Substitutions in a minibinder against a Streptomyces RidA family protein

The binder covered a mostly helical surface of its target, a RidA family protein from Streptomyces. Nonpolar side chains lay there among asparagines and charged residues, with an acidic loop along one edge.

Target sequence: MTDAVRKVVTGAPWEEQFGYSRAVRLPNGLVLVSGCTSVEDGAIVDGGPYEQTVNSFNVAFEALKQLGLGPADVVRTRMYITHARDVEEVGRAHKELFDSVRPAASMLIVSGFVDPRLVVEVEVEAYRTNGGAAA

Starting binder, 74 residues: MTPAQRAFLASLSPEDRRAGERFVEFARAYPGVSPRANIHIAVQQRSFRPPGATLEENRRRAERLVEAYERARR

Modelled complex:
């Protein structure tokens, strides 16, 4: 058997065009999820900062699910926002999603995203060893 | 399914039933995520969103479901 990196691809055009995966899982149990925005099947799911945050994290959760993980395994979040005034709404969404987990977290203000209707992008790192369950 | 989830689903109009069922699925899959966040995820999914629904209409639906769930679990 090999200690291969496992990958999640969704078929989104940019995955092929720019050569990346939705998520990767390393043999040691670390999972890295690429930046997620409020996009479903190539179309923006509109919403304010709160809605885009919960939707964006759900995109990440779906990728985790394909690797056998879930929100409880999240150890790091990063939230990139375009407007400082949105900190409270984005933070509230993060608390509602993760108060039971309390991952390491960053929130940063950025100049923008490729589509100006997007106001938040999120990144997730998760961890669970298969060896931890050595049963 | 919990008694609260059962009462919650029974209280919903037919229009809201599928979103409510999706919330119960998220609650089972993501037990540490708050009910409010799981309801908002469920309501915003394109597969359950009524065609042409505005953002404000979806927000009202989400809050209606949150209130229904809070009532059911009291």
């Amino acid at each position: 058997m090999t200690d291969a990196v496992r990958k999640v691809v969704t078929g989104a055009p940019w995955e092929e065009q720019f050569g990346y995966s939705r998520a990767v899982r390393l043999p040691n149990g670390l999972v890295l999820v690429s930046g997620c925005t409020s996009v479903e099947d190539g179309a923006i799911v509109d919403g304010g900062p709160y809605e885009q945050t919960v939707n964006s994290f759900n995109v990440a959760f779906e990728a985790l699910k394909q690797l056998g993980l879930g929100p409880a395994d999240v150890v790091r979040t990063r939230m990139y926002i375009t407007h400082a005034r949105d900190v409270e709404e984005v933070g509230r969404a993060h608390k509602e999603l993760f108060d039971s987990v309390r991952p390491a977290a960053s929130m940063l203000i950025v100049s923008g995203f490729v589509d100006p209707r997007l106001v938040v992008e999120v990144e997730v790192e998760a961890y669970r060893t298969n060896g931890g369950a050595a049963a | 399914m919990t008694p609260a989830q059962r009462a919650f689903l029974a209280s919903l109009s037919p229009e809201d039933r599928r979103a409510g069922e999706r919330f119960v699925e998220f609650a089972r899959a993501y037990p540490g995520v708050s009910p409010r966040a799981n309801i908002h995820i469920a309501v915003q999914q394109r597969s359950f969103r009524p065609p042409g629904a505005t953002l404000e209409e979806n927000r009202r639906r989400a809050e209606r479901l949150v209130e229904a769930y809070e009532r059911a679990r009291r």

Initially, binder Y30, V33, A37 and I41 covered a patch formed by target V54, N58, F61, P71 and L97. Binder S34 hydrogen-bonded to target E96, while binder R49 and R59 paired with target D46 and E51.

All structures were computed, and each effect reflects a prediction model's rating of the interface, not a measurement. Every mutant was made from, and compared with, the template, meaning the best design up to that point. Substitutions always refer to the binder.

Mutant 1. With Y30->I, S34->N and R36->K, the binder was far less likely to bind, by the model. Binder Y30 had rested against target F61 and P71, and binder S34 and R36 against target E96. The mutant could not be placed reliably, so its new contacts were unknown. Losing the broad aromatic ring may have hurt, but any of the substitutions could have contributed.

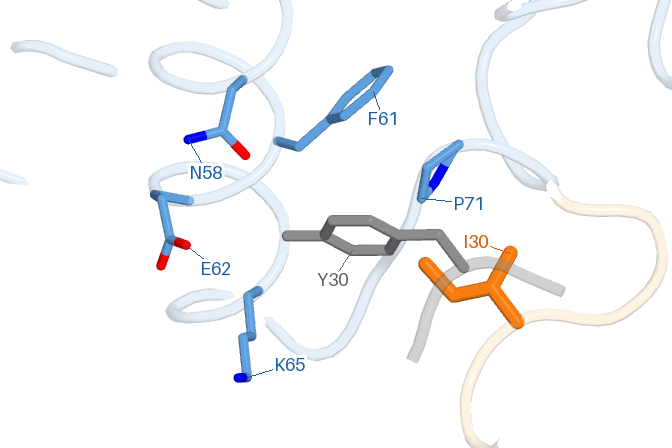
Y30->I overlaid on the template pose near target F61 and P71, with the old side chain gray, the new one orange and target residues blue. Only one of the repeated predictions is pictured each time, with dashes for its possible hydrogen bonds; the discussion ignores those that don't recur across predictions.

Mutant 2. The combination R22->I, R46->W and R49->H underperformed heavily in silico and yielded no dependable pose. Binder R22 had grazed target E62, binder R46 had lain along target E40 and V45, and binder R49 had formed a salt bridge with target D46. Removing these positive charges plausibly made the binder a poorer match for an acidic surface.

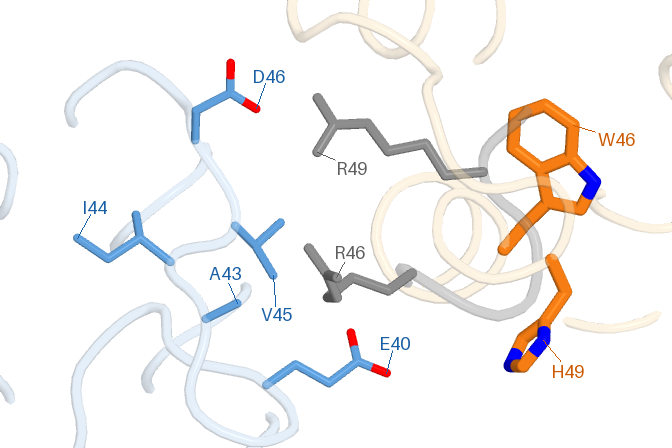
R46->W and R49->H overlaid on the template pose beside target E40, V45 and D46.

Mutant 3. S34->L, L55->A and R59->P together made binding much less likely, by the model. Binder L34 kept the backbone-to-backbone hydrogen bond with target E96 but lacked the hydroxyl for serine's additional bond. Binder A55 touched target D46 instead of G47 and E51, and the salt bridges from binder positions 49 and 59 disappeared. Proline may also have disturbed the binder's fourth helix.

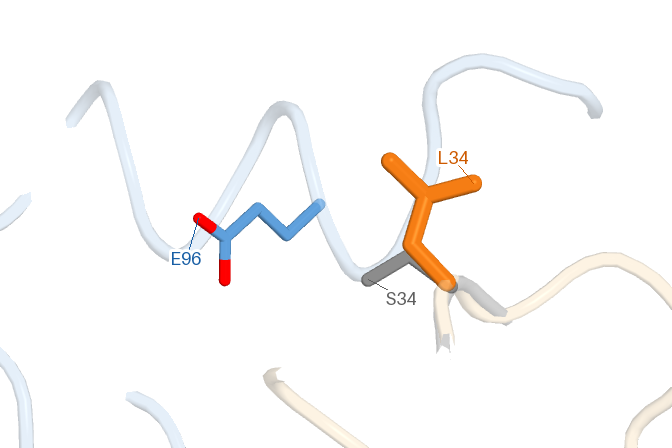
S34->L next to target E96.

Mutant 4. A29->E, Q44->N and L55->F outperformed the template in silico. Binder E29 formed a salt bridge with target K65, where alanine had made no lasting contact. The shorter binder N44 gave up touching target E51 but hydrogen-bonded to target N55. Binder F55 extended leucine's coverage of target G47 and E51 to D46, and binder R36 gained a salt bridge with target E96. The credit could not be divided, and all three substitutions entered the template.

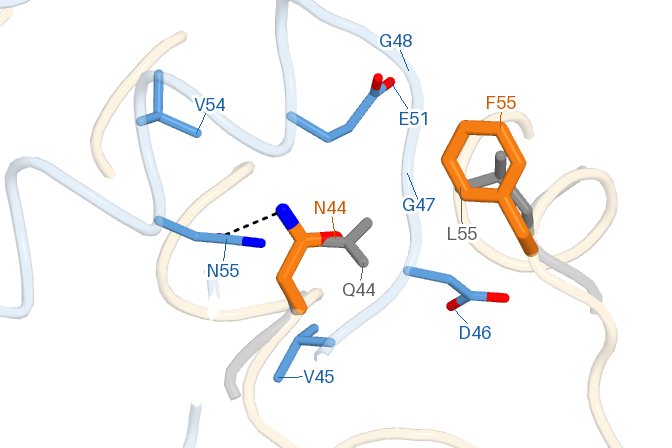
Q44->N and L55->F among target D46, G47, E51 and N55.

Mutant 5. R46->L left the binder about as likely to bind, by the model. Leucine kept the backbone hydrogen bond to target E40 and lay against target E40 and V45. The main chain and aliphatic stem of arginine thus seemed to matter more here than its charge. The template retained R46.

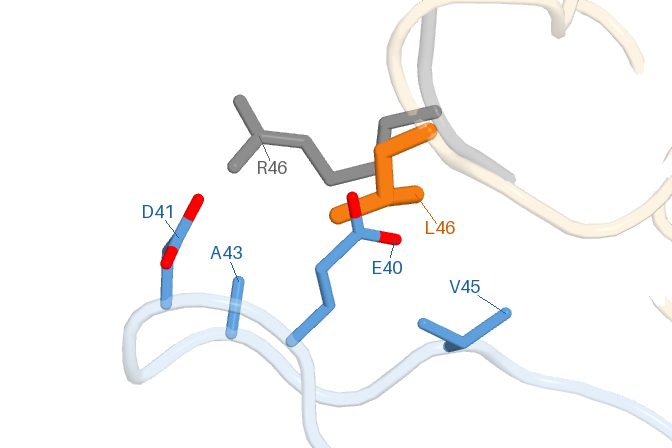
R46->L beside target E40 and V45.

Mutant 6. Combining S34->D, R36->N and R59->N produced a mutant that badly underperformed in silico. Its placement was too uncertain to read. Binder R36 and R59 had paired with target E96 and E51, which neutral asparagines could not do through charge. Binder D34 would also have brought a negative charge near target E96, a possible source of repulsion.

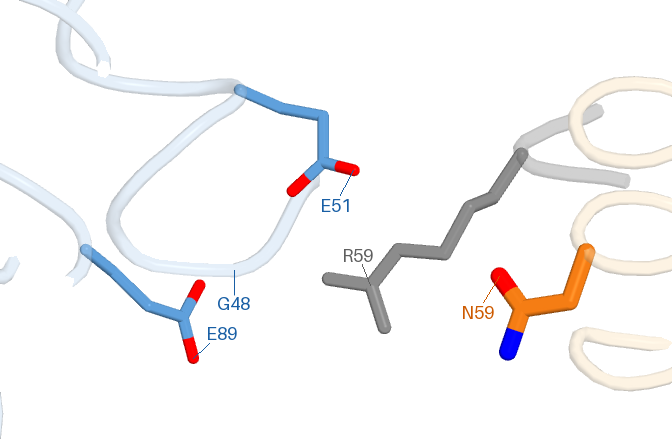
R59->N overlaid on the template pose near target G48 and E51.

Mutant 7. F48->Y was more likely to bind, by the model, and became the template. Neither ring made steady contact with the target, so direct contacts did not explain the gain. Nearby, binder R46 added hydrogen bonds to the backbone of target E40 and A43, and binder F55 reached target G48. The new hydroxyl may have acted indirectly, through the shape of the binder's loop.

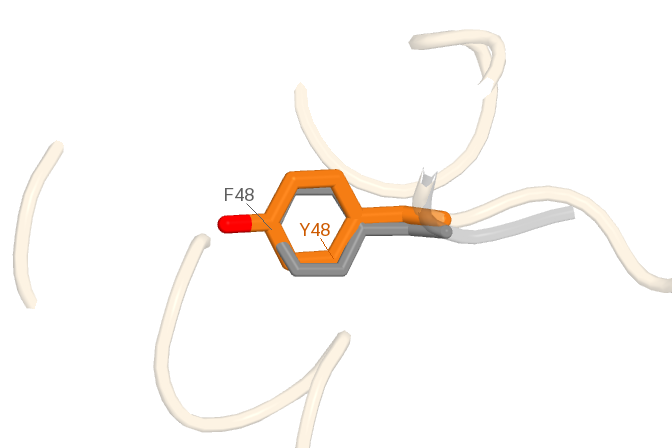
F48->Y, with no target residue close enough to be drawn.

Mutant 8. E29->V, F55->W and R59->V left the binder far less likely to bind, by the model, with no trustworthy pose. The valines could not reproduce the salt bridges from binder E29 to target K65 and binder R59 to target E51. Tryptophan may also have been too bulky where binder F55 had lain over target D46, G47 and G48.

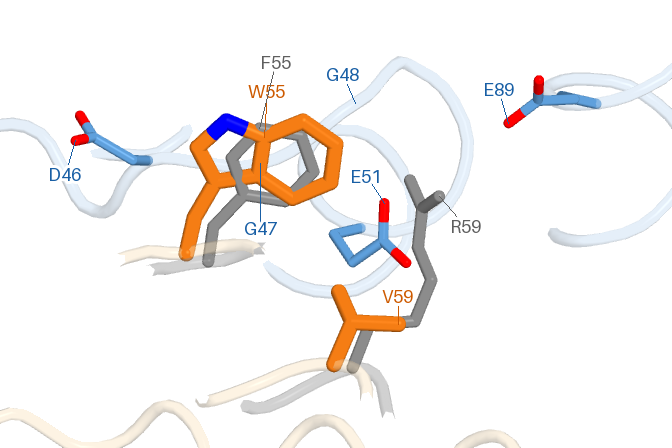
F55->W and R59->V near target D46, G47, G48 and E51.

Mutant 9. The set Y30->H, I41->A and R59->K underperformed in silico. Binder H30 still met target F61 and P71 but lacked the hydrogen bond that tyrosine by then made to target N58. Binder A41 only skimmed target V54 and N58, and binder K59 fell short of a salt bridge with target E51. The salt bridge from binder R36 to target E96 vanished too. Each replacement was smaller, suggesting that reach mattered along with chemical type.

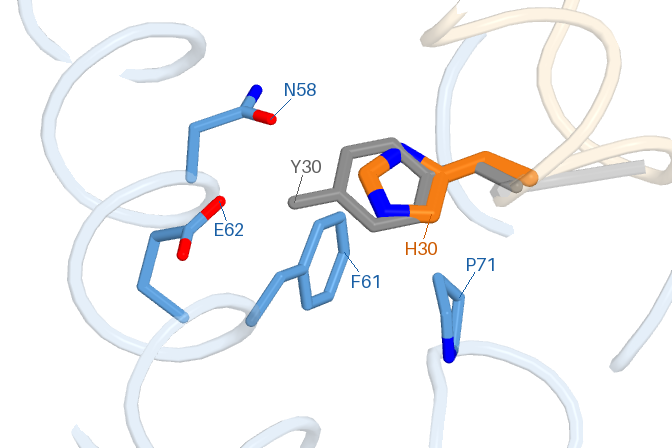
Y30->H beside target N58, F61 and P71.

Mutant 10. G32->Y, N44->Q and R49->L underperformed by a wide margin in silico, and the model could not settle on a pose. The backbone of binder G32 had hydrogen-bonded to target S100, in a loop that may have needed glycine's flexibility. Leucine could not maintain the salt bridge from binder R49 to target D46. Glutamine restored the starting residue at binder position 44, where asparagine had hydrogen-bonded to target N55.

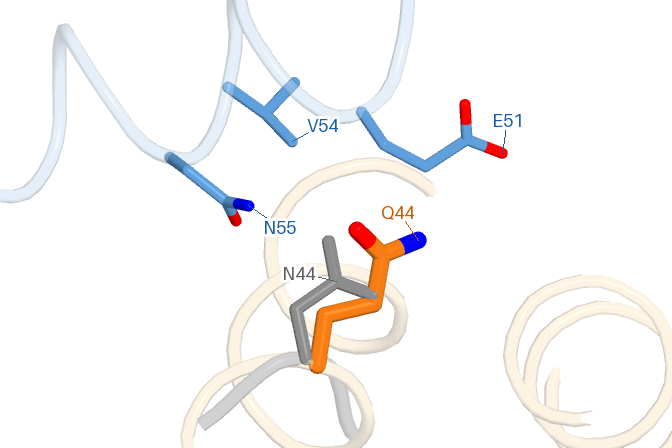
N44->Q overlaid on the template pose near target E51, V54 and N55.

Mutant 11. E29->D performed on a par with the template in silico. The shorter aspartate preserved the salt bridge to target K65, probably because a flexible lysine can meet a carboxylate at either distance. The template kept E29.

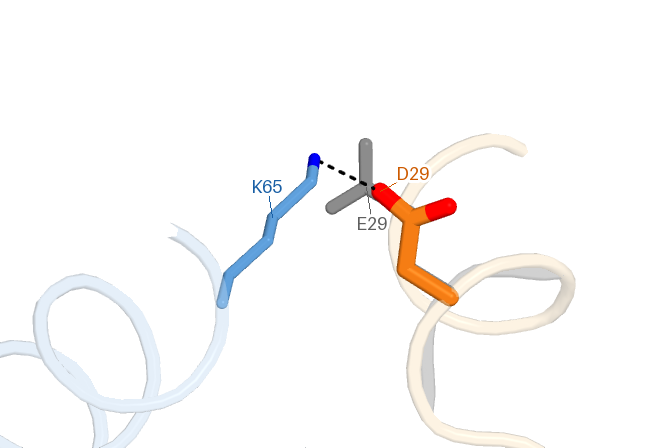
E29->D opposite target K65.

Mutant 12. With F26->L, G32->L and R46->D, binding became much less likely, by the model, and no reliable arrangement emerged. Binder F26 had only brushed target N58. Binder G32 was again replaced by a bulkier residue at its contact with target S100. Binder D46 would have faced the like charge of target E40 and could not donate arginine's side-chain hydrogen bonds, although the separate effects were unresolved.

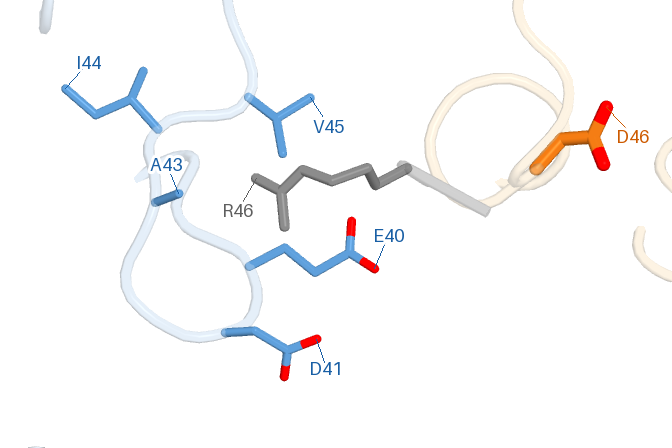
R46->D overlaid on the template pose near target E40, D41 and A43.

Mutant 13. F26->L, V43->A and A53->V outperformed the template in silico, and all were carried forward. Binder L26 brushed target N58 just as phenylalanine had, and binder positions 43 and 53 stayed out of steady contact. Binder R46 even lost its hydrogen bond to target A43, so the contacts did not account for the gain. The result did suggest that F26->L was not the main problem in mutant 12.

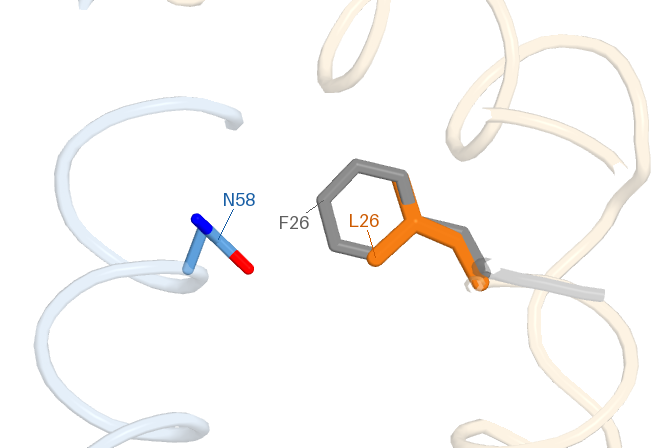
F26->L near target N58.

Mutant 14. I41->T made the binder less likely to bind, by the model. Isoleucine had filled the space against target V54 and N58. Threonine hydrogen-bonded to target N58 but lost target V54, while binder Y30 lost its own bond to that asparagine. As with alanine in mutant 9, reduced nonpolar bulk was a likely cost, and the new polar contact apparently did not repay it.

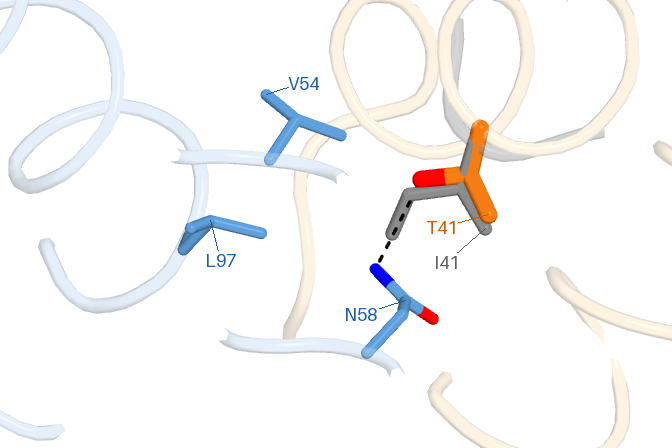
I41->T among target V54, N58 and L97.

Mutant 15. N44->F underperformed in silico. The ring leaned against target V45 and E51, abandoning asparagine's hydrogen bond and contact with target N55. Binder F55 also shifted from target G48 toward E51. A small polar partner for target N55 appeared to be worth more than added hydrophobic surface.

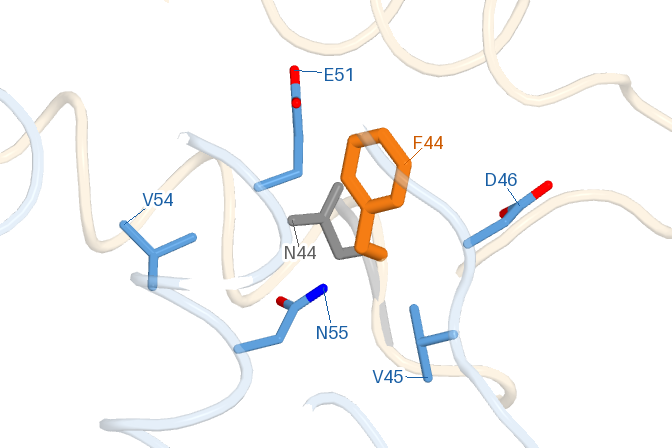
N44->F among target V45, E51 and N55.

Mutant 16. S34->K, H40->W and N44->R made binding far less likely, by the model. Binder K34 gained a salt bridge with target D99 but lost serine's side-chain bond to the target E96 backbone. Binder W40 left target Y50 for E51, V54 and N55, and binder R44 paired with target E40 while still bonding to target N55. Meanwhile, binder Y30 lost its hydrogen bond to target N58, binder R36 its salt bridge with target E96, and binder A37 its contact there. The larger side chains seemed to win new contacts by displacing established ones.

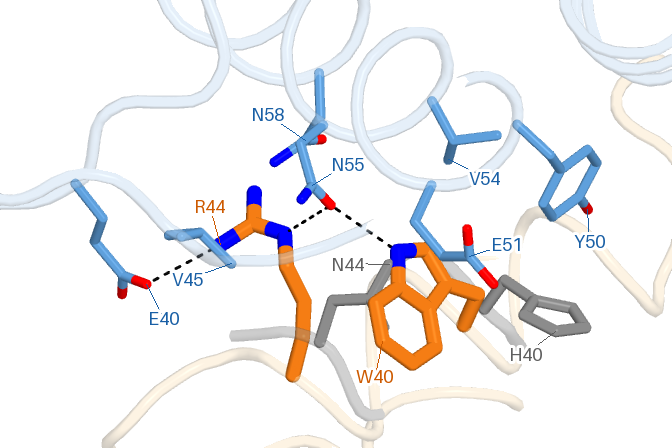
N44->R and H40->W near target E40, Y50, E51, V54 and N55.

The best design overall was mutant 13, which carried F26->L, A29->E, V43->A, Q44->N, F48->Y, A53->V and L55->F. It far outperformed the starting binder in silico, and its interface was predicted with confidence.

Final binder: MTPAQRAFLASLSPEDRRAGERFVELAREYPGVSPRANIHIAANQRSYRPPGVTFEENRRRAERLVEAYERARR

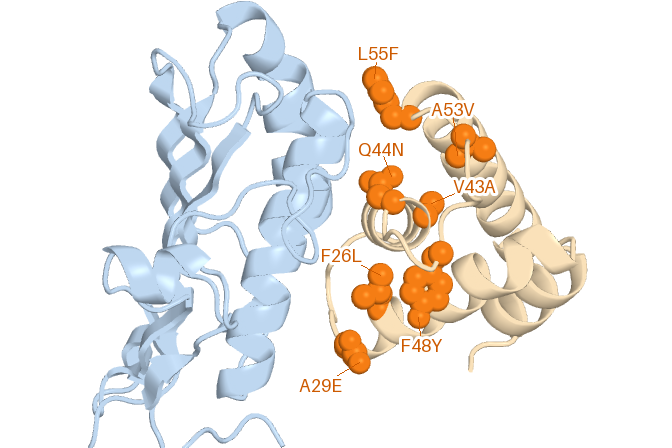
The final complex, with the target pale blue, the binder pale orange and side chains that differ from the start as orange spheres.

The predictions favored a nonpolar center, with binder I41 against target V54 and N58, binder V33 and A37 against target L97, and binder Y30 covering target F61 and P71 while bonding to N58. They also favored a compact amide at binder position 44 for target N55. Single substitutions supported the choices at 41 and 44 most directly. Evidence was less direct for binder G32 at target S100, binder S34 at target E96, binder H40 at target Y50 and binder F55 over the target's D46 to G48 loop.

Around this center, the favored design matched charges: binder R22, R36, R49 and R59 paired with target E62, E96, D46 and E51, and either acidic residue at binder position 29 suited target K65. Binder position 46 tolerated leucine, and binder Y48 helped without steady contact. The predictions argued against shrinking binder I41 or putting phenylalanine at 44. From combined substitutions only, they also argued against enlarging binder G32 or S34, stripping away arginines, and placing acids beside the target's own.